# Shaping a minibinder against NinB

A tryptophan, with its broad indole ring, stands out on one helix of our target, the NinB protein from Pseudomonadota. The surrounding site includes other helical residues, strands and loops. What does such a surface ask of a 63-residue minibinder?

The target sequence: MKGSLKMSDKFIRKFGKENRRAIMTTAWEVSGSLTDDGKRAMITIEPITRSHEQNAKLHAMLADIATQKLFNGKKLAVEQWKMLFVSGHSIATGGQAEMAIGLEGEVVNLRESTAKMSVSRCASLIEYIQAWGAMNDVRFRAKWD

The starting binder: QFLVVLNRDQLIEYLKELYFREVANGSPPSEAFINWLRQIMDIFPIDFEEFMRQAREEAARRQ

Predicted complex (target, then binder):
């Protein structure tokens, strides 16, 4: 079963001066699929924010961890690692976490993922994961430095 | 069999109960169980040595 995500996926692209025309052409083509089917769409254009940059860095780090580390002998997906670190960071900073951890290494989200993070909370989470990665011999990719 | 983690004290309490079940038959905890505890405590920061000291003392009192 392939390609079941087409109509539910958002088209999200970052662009600048050098690739604006190409990105807009692709957006035009993608939006055509929706409007030709009689559906309506929303387009949002906004400056890239610090939240966008932080979210990209967070997911790249989690991808490196997911590739390089096992949890209780099992390979976890990026979203499972994300839940572990968001929960661990919350508890480390005096907060609460809502997740299930099984004895066989299962990681189950009991609720939807965390709400939007503030810029400062996300920065703190990134540092938390960086510290963990350093202590656990994770090699984060150099593309981000 | 699943942990619902709400705060640090609740997590510690739950992990101690798992330890008590692990050693209930008088057997030492398995290496796999200890390794799993270390991974949990490394992500959810808990001092492993202090946890083990307390858990061993409490387990001894339950016998």
């Amino acid at each position: 079963m392939k390609g079941s995500l087409k109509m539910s996926d958002k088209f999200i692209r970052k662009f600048g001066k050098e690739n604006r025309r190409a990105i807009m052409t692709t957006a035009w083509e993608v939006s055509g699929s929706l409007t030709d089917d009689g559906k309506r769409a929303m387009i949002t254009i906004e400056p890239i924010t610090r939240s966008h940059e932080q979210n990209a860095k967070l997911h790249a780090m989690l991808a490196d961890i997911a590739t390089q580390k096992l949890f209780n002998g099992k390979k976890l997906a990026v979203e499972q690692w994300k839940m572990l670190f968001v929960s661990g960071h919350s508890i480390a900073t005096g907060g609460q976490a809502e997740m299930a951890i099984g004895l066989e290494g299962e990681v189950v989200n009991l609720r939807e993922s965390t709400a939007k993070m503030s810029v400062s909370r996300c920065a703190s989470l990134i540092e938390y994961i960086q510290a963990w990665g350093a202590m656990n011999d994770v090699r984060f990719r150099a593309k981000w430095d | 069999q699943f942990l619902v983690v709400l705060n640090r004290d609740q997590l510690i309490e739950y992990l101690k109960e798992l330890y008590f079940r692990e050693v209930a038959n008088g057997s030492p905890p398995s290496e796999a169980f200890i390794n799993w505890l270390r991974q949990i405590m490394d992500i959810f920061p808990i001092d492993f040595e202090e946890f083990m000291r307390q858990a061993r003392e409490e387990a001894a009192r339950r016998q």

All structures and outcomes here are computed, not measured, and real binding may differ. Each mutant makes replacements in the baseline, the best binder design so far.

## D42S

What happens when serine replaces Asp42 in the binder's second helix? Computed binding goes up, and D42S enters the baseline. The starting design has no reliable placement on NinB, whereas the mutant docks with Ser42 hydrogen-bonded to the target's Trp132. A small, neutral, polar side chain may suit this spot better than a charged one.

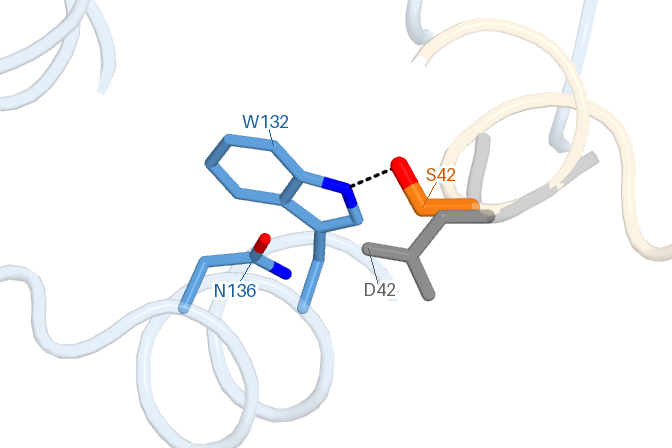
D42S, with the old side chain in gray, the new one in orange, and target residues Trp132 and Asn136 in blue. The close-ups each come from a single predicted structure, whose polar contacts are dashed; some don't hold up in repeat predictions, and the text doesn't count them.

## F2M

Does it matter if Phe2, on the binder's strand, becomes methionine? Computed binding holds about level, so Phe2 stays. Both residues rest against the target's Ala100. The flexible methionine also reaches Gly102 and Glu106, to no evident benefit.

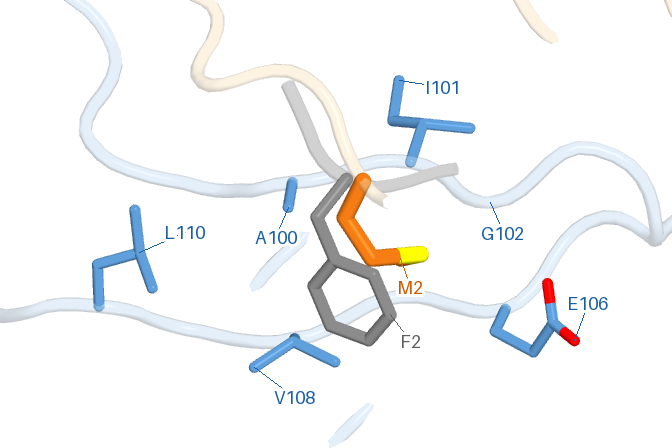
F2M beside target residues Ala100, Gly102 and Glu106.

## I43G

How does glycine fare in place of Ile43 in the second helix? Computed binding goes down sharply. Ile43 nestles among the target's Phe71, Leu84, Phe85 and Trp132, and its backbone hydrogen-bonds to Tyr128. The mutant cannot be placed reliably, probably because glycine empties this hydrophobic pocket and loosens the helix.

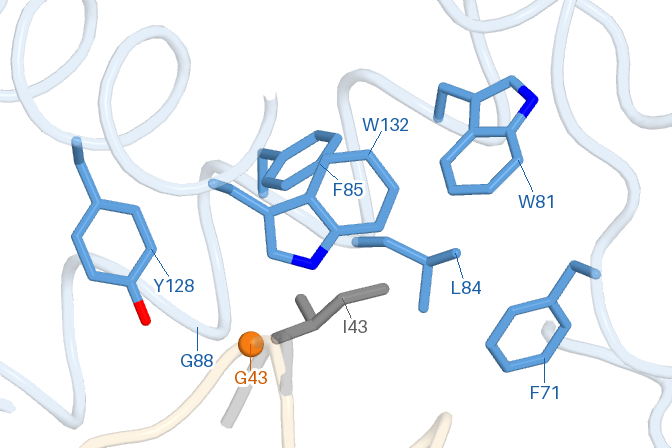
I43G laid onto the earlier design's pose, among target residues Phe71, Leu84, Phe85, Tyr128 and Trp132.

## Q1H

What about histidine for Gln1, at the binder's tip? Predicted binding is essentially unchanged, and the baseline keeps glutamine. Gln1 grazes the target's Ile101, Gly102 and Glu106, and histidine meets Gly102 and Leu103 just as lightly.

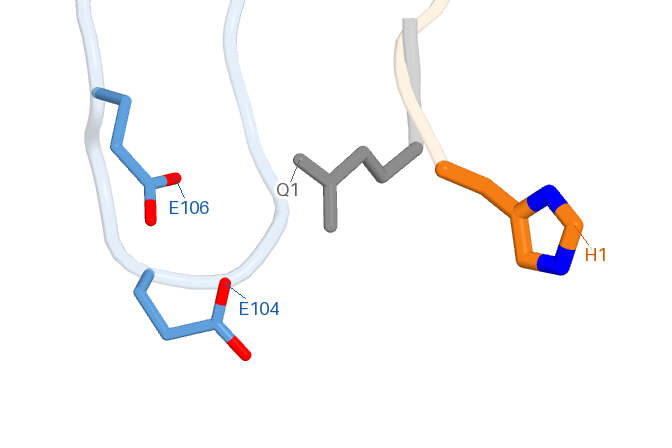
Q1H with target residues Glu104 and Glu106.

## F2R

And if the strand's Phe2 becomes arginine? This mutant is expected to be a stronger binder and becomes the baseline. Contact with the target's Ala100 gives way to a backbone-to-backbone hydrogen bond with Ile101. Further along, binder Val4 gains a backbone bond and packing with target Met99, and binder Val5 meets target Gln96. The binder's strand appears to pair more fully with the target's, as in a β-sheet.

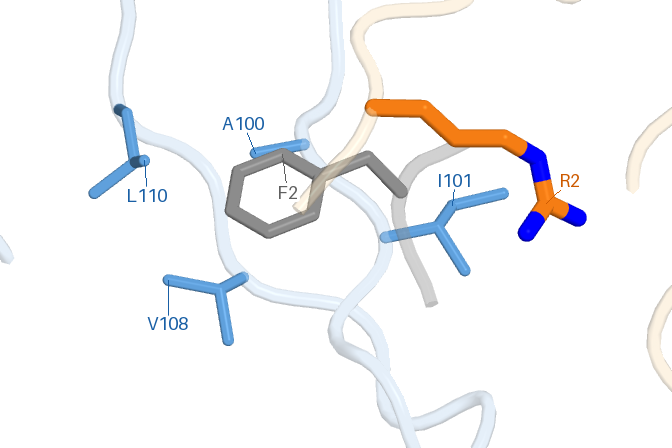
F2R near target residues Ala100 and Ile101.

## V5I and S42D

What follows when the strand's Val5 becomes isoleucine and Ser42 returns to aspartate? Computed binding goes down. Val5 lies against the target's Gln96 and Glu98, while isoleucine instead makes a backbone bond with Ala97. Binder position 42 switches its hydrogen bond from target Trp132 to Asn136. The earlier D42S result casts suspicion on aspartate, but this pair does not separate the effects.

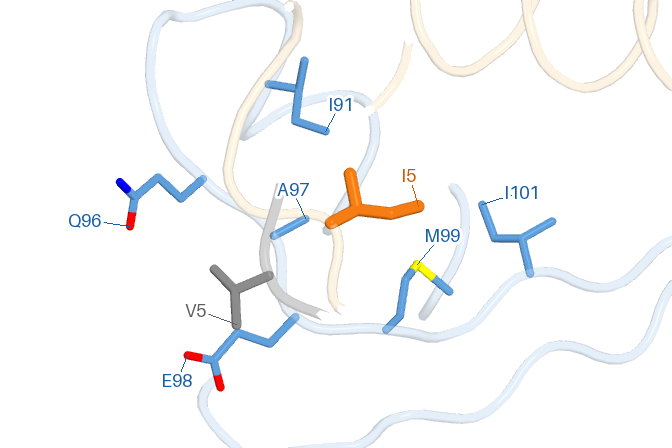
V5I with target residues Gln96, Ala97 and Glu98.

## R2V and L3Y

How does the strand take valine for Arg2 together with tyrosine for Leu3? A weaker binder is expected. Val2 lacks the backbone bond to target Ile101 and only brushes Ala100. Binder position 3 shifts from target Met99 to Val108, and binder Val4 also loses its packing against Met99. Either replacement could be disturbing the strand pairing.

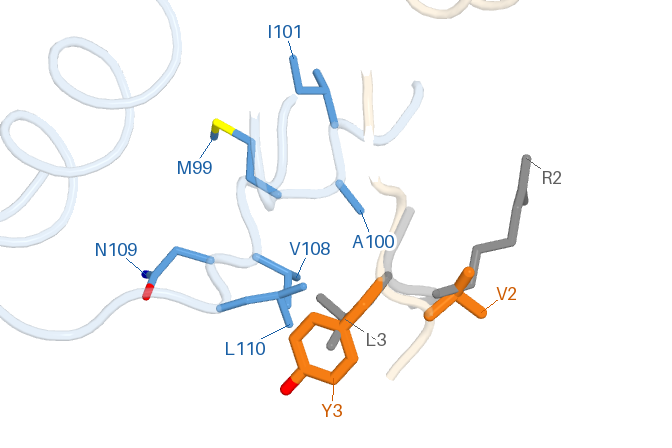
R2V and L3Y beside target residues Met99, Ala100, Ile101 and Val108.

## V5W and Q39L

What if the strand's Val5 becomes tryptophan and the second helix's Gln39 becomes leucine? Computed binding goes far down. Trp5 keeps contact with target Glu98 but not Gln96. Leu39 lies against target Phe71 and Trp132, but its hydrocarbon side chain cannot reproduce glutamine's hydrogen bonds to the backbone of Leu70 and Asn72. Binder Ile43 also loses target Phe71, and binder Val4 trades packing on target Met99 for Leu110. Neither replacement can be blamed alone.

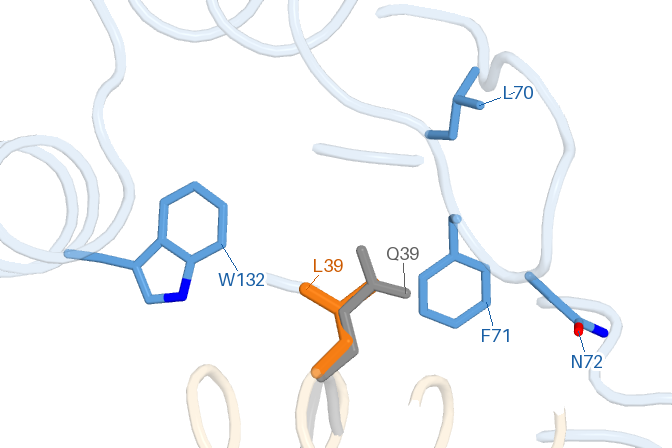
Q39L among target residues Leu70, Phe71, Asn72 and Trp132.

## L6I and Q39G

What comes of isoleucine for the strand's Leu6, with glycine for Gln39? The mutant is expected to bind more weakly. Ile6 retains the backbone bond to target Ala97 but leans on Gln96 instead of Met99, and binder Val4 loses its Met99 packing too. Gly39 merely skims target Phe71 and Asn72. A new bond from binder Trp36's backbone to Asn72 apparently does not offset these losses.

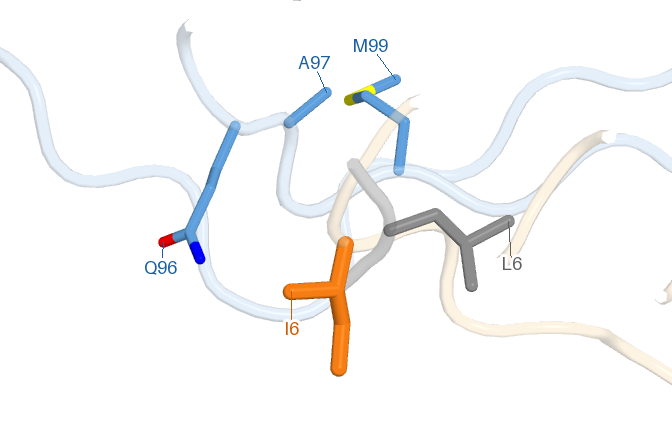
L6I with target residues Gln96, Ala97 and Met99.

## Q39K

What does lysine do in place of Gln39? Computed binding goes down steeply, and no dependable docking remains. Glutamine's amide can both donate and accept hydrogen bonds, while charged lysine only donates, which may suit the target's backbone at Leu70 and Asn72 poorly.

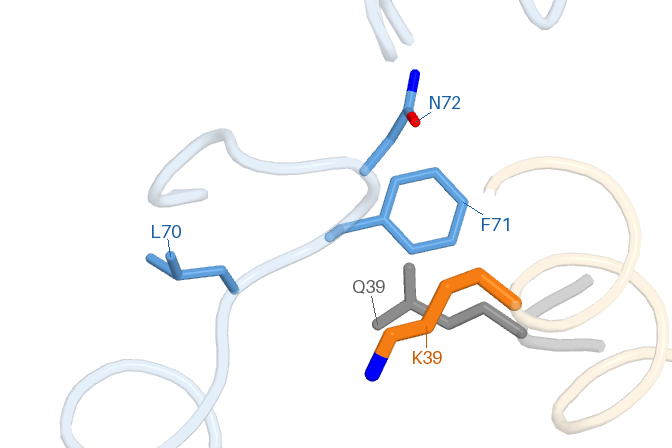
Q39K beside target residues Leu70, Phe71 and Asn72.

## S42W

How does tryptophan compare with Ser42? A much weaker binder is expected. Serine hydrogen-bonds to the target's Trp132, but this mutant finds no settled position. A bulky indole plausibly crowds the target's helix.

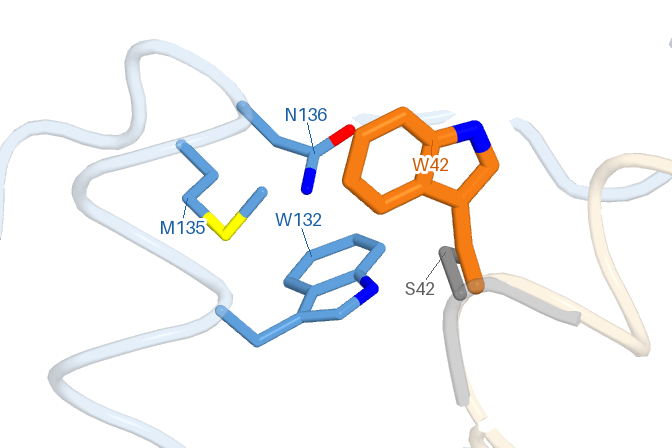
S42W with target residues Trp132, Met135 and Asn136.

## V4L

What does one extra carbon do, as the strand's Val4 becomes leucine? Computed binding goes down. The backbone bond with target Met99 survives, but packing against Met99 and Ile101 disappears. Valine branches close to the backbone, a shape that favors strands and seems to fit here.

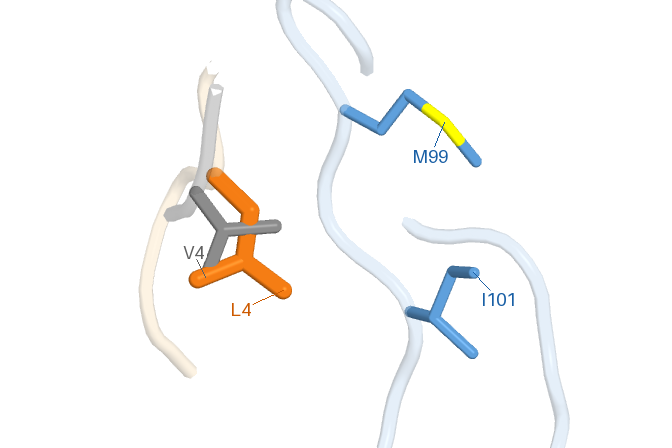
V4L beside target residues Met99 and Ile101.

## S42M

And methionine for Ser42? Computed binding goes down by a wide margin. Methionine rests on the target's Met135, and the hydrogen bond to Trp132 is gone. With aspartate and tryptophan also trailing serine, this position appears to favor a small, uncharged hydrogen-bonding group.

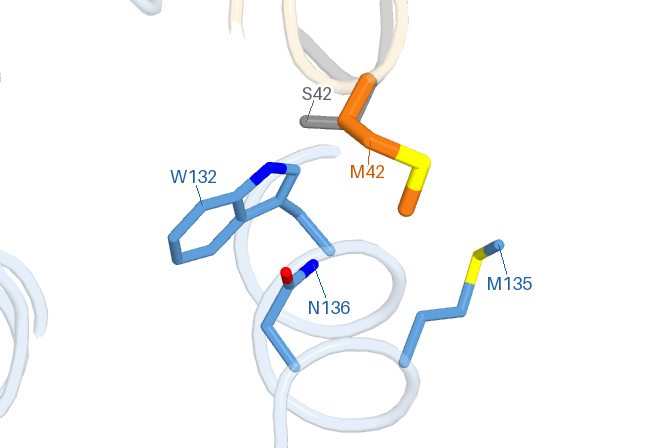
S42M near target residues Trp132, Met135 and Asn136.

## Y14N and F44T

What happens with asparagine for Tyr14 in the first helix and threonine for Phe44 in the second? The mutant is expected to be a far weaker binder, with no trustworthy placement. Tyr14 covers the target's Ile101, Gly105 and Val107 and hydrogen-bonds to Gly105's backbone. Phe44 sits against target Leu84, Ser87, Gly88, Ile91 and Met99. Smaller polar residues presumably cannot cover these surfaces, though each replacement's share is unknown.

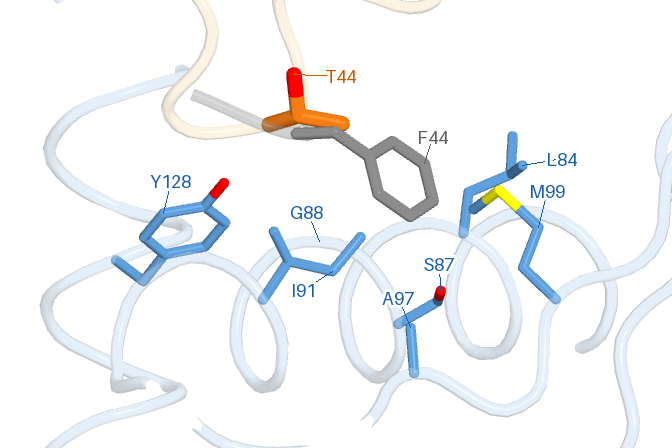
F44T among target residues Leu84, Ser87, Gly88, Ile91 and Met99.

## A32E and P45A

What if Ala32 in the second helix becomes glutamate and Pro45 in the following loop becomes alanine? Computed binding goes up, and both join the baseline. Ala32 has no lasting target contact, and Glu32 only grazes target Asn72. Pro45 rests on target Ala92, whereas Ala45 lies against Tyr128 and hydrogen-bonds to it through its own backbone. Removing proline's ring frees a backbone NH and may permit this fit, but glutamate could also contribute.

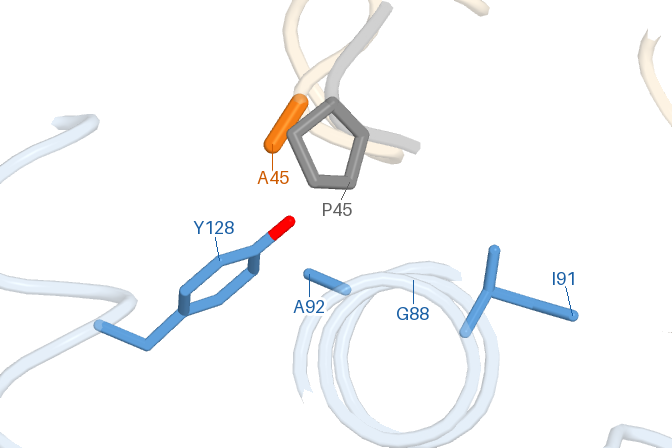
P45A with target residues Ala92 and Tyr128.

## R2Q

How does glutamine compare with the strand's Arg2? A weaker binder is expected. Both make the backbone bond with target Ile101, so the contacts leave the difference unexplained. Longer-range attraction between arginine and the target's glutamates is one possibility.

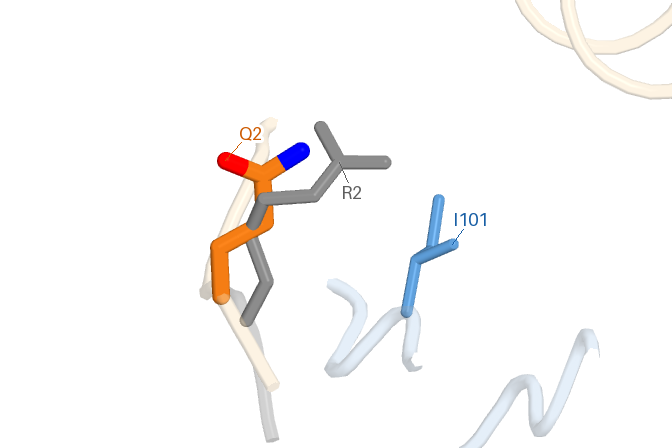
R2Q beside target residue Ile101.

## V5N and E32A

What results when Val5 becomes asparagine and Glu32 returns to alanine? Computed binding goes down. Asn5 keeps target Glu98 but loses Gln96, while binder position 32 brushes target Asn72 either way. Asparagine's low preference for strands may matter, as may the lost charge.

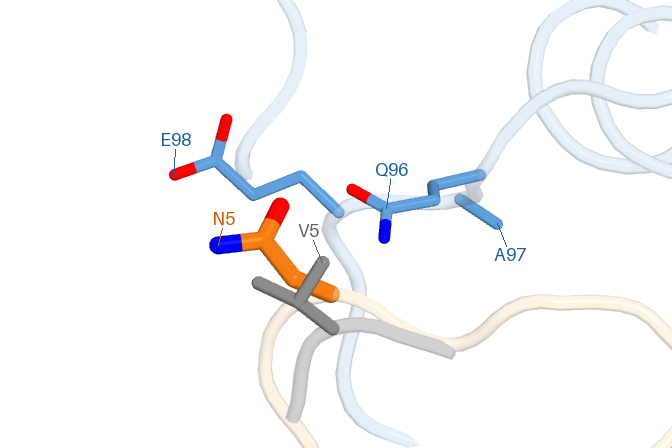
V5N with target residues Gln96, Ala97 and Glu98.

## I40F

What does phenylalanine do in place of Ile40 in the second helix? Computed binding goes up, and I40F is carried forward. Curiously, the ring touches target Phe71 less than isoleucine does. The gains lie elsewhere: binder Leu3 meets target Arg111, and binder Tyr14 reaches target Met99 and hydrogen-bonds to Val107's backbone. The larger residue may act indirectly by adjusting how the binder sits.

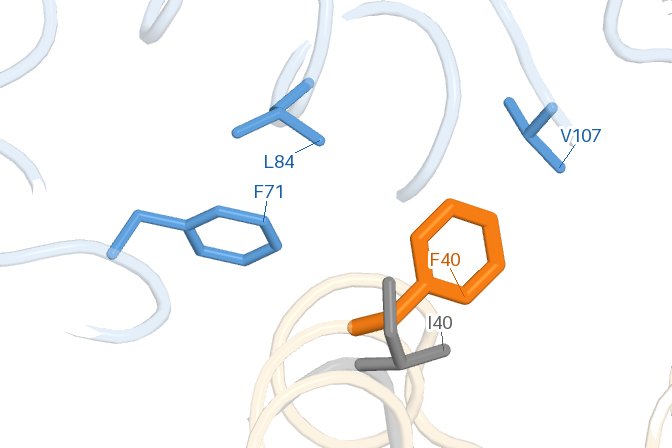
I40F near target residues Phe71, Leu84 and Val107.

## L3I

Does it matter if the strand's Leu3 becomes its isomer, isoleucine? Computed binding stays about the same, and leucine remains. Both contact the target's Ala100 and Arg111, and isoleucine's added contact with Glu98 brings no clear advantage.

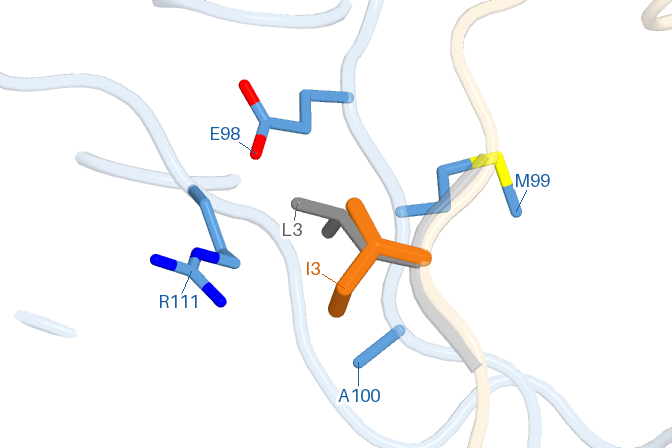
L3I with target residues Glu98, Ala100 and Arg111.

## What NinB asks of a binder

The best design combines F2R, A32E, I40F, D42S and P45A. It has a confidently predicted interface and is expected to be a far stronger binder than the start.

Its sequence: QRLVVLNRDQLIEYLKELYFREVANGSPPSEEFINWLRQFMSIFAIDFEEFMRQAREEAARRQ

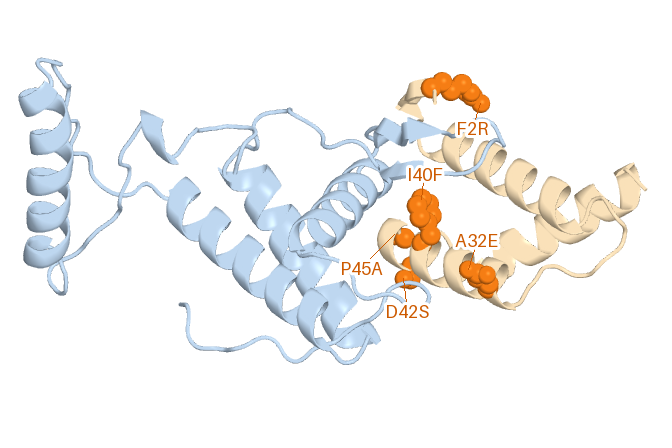
The final complex, with NinB in pale blue, the binder in pale orange, and side chains that differ from the start as orange spheres.

The predictions favor a binder strand whose positions 2, 4 and 6 pair with the backbone of target Ile101, Met99 and Ala97. Arginine does best among the residues tried at 2, and valine beats leucine at 4, while positions 1 and 3 tolerate some change.

In the binder's second helix, they favor an amide at 39 for the target's Leu70–Asn72 loop, a small hydroxyl at 42 for target Trp132, and a branched hydrophobic residue at 43 for the pocket around target Leu84 and Phe85. Phenylalanine at 40 helps, perhaps indirectly. The binder's aromatic Tyr14 and Phe44 are supported only as a pair, as are Glu32 and Ala45.

The predictions argue against bulk or negative charge at binder position 42, lysine at 39, glycine at 43, and shrinking the aromatics at 14 and 44 together.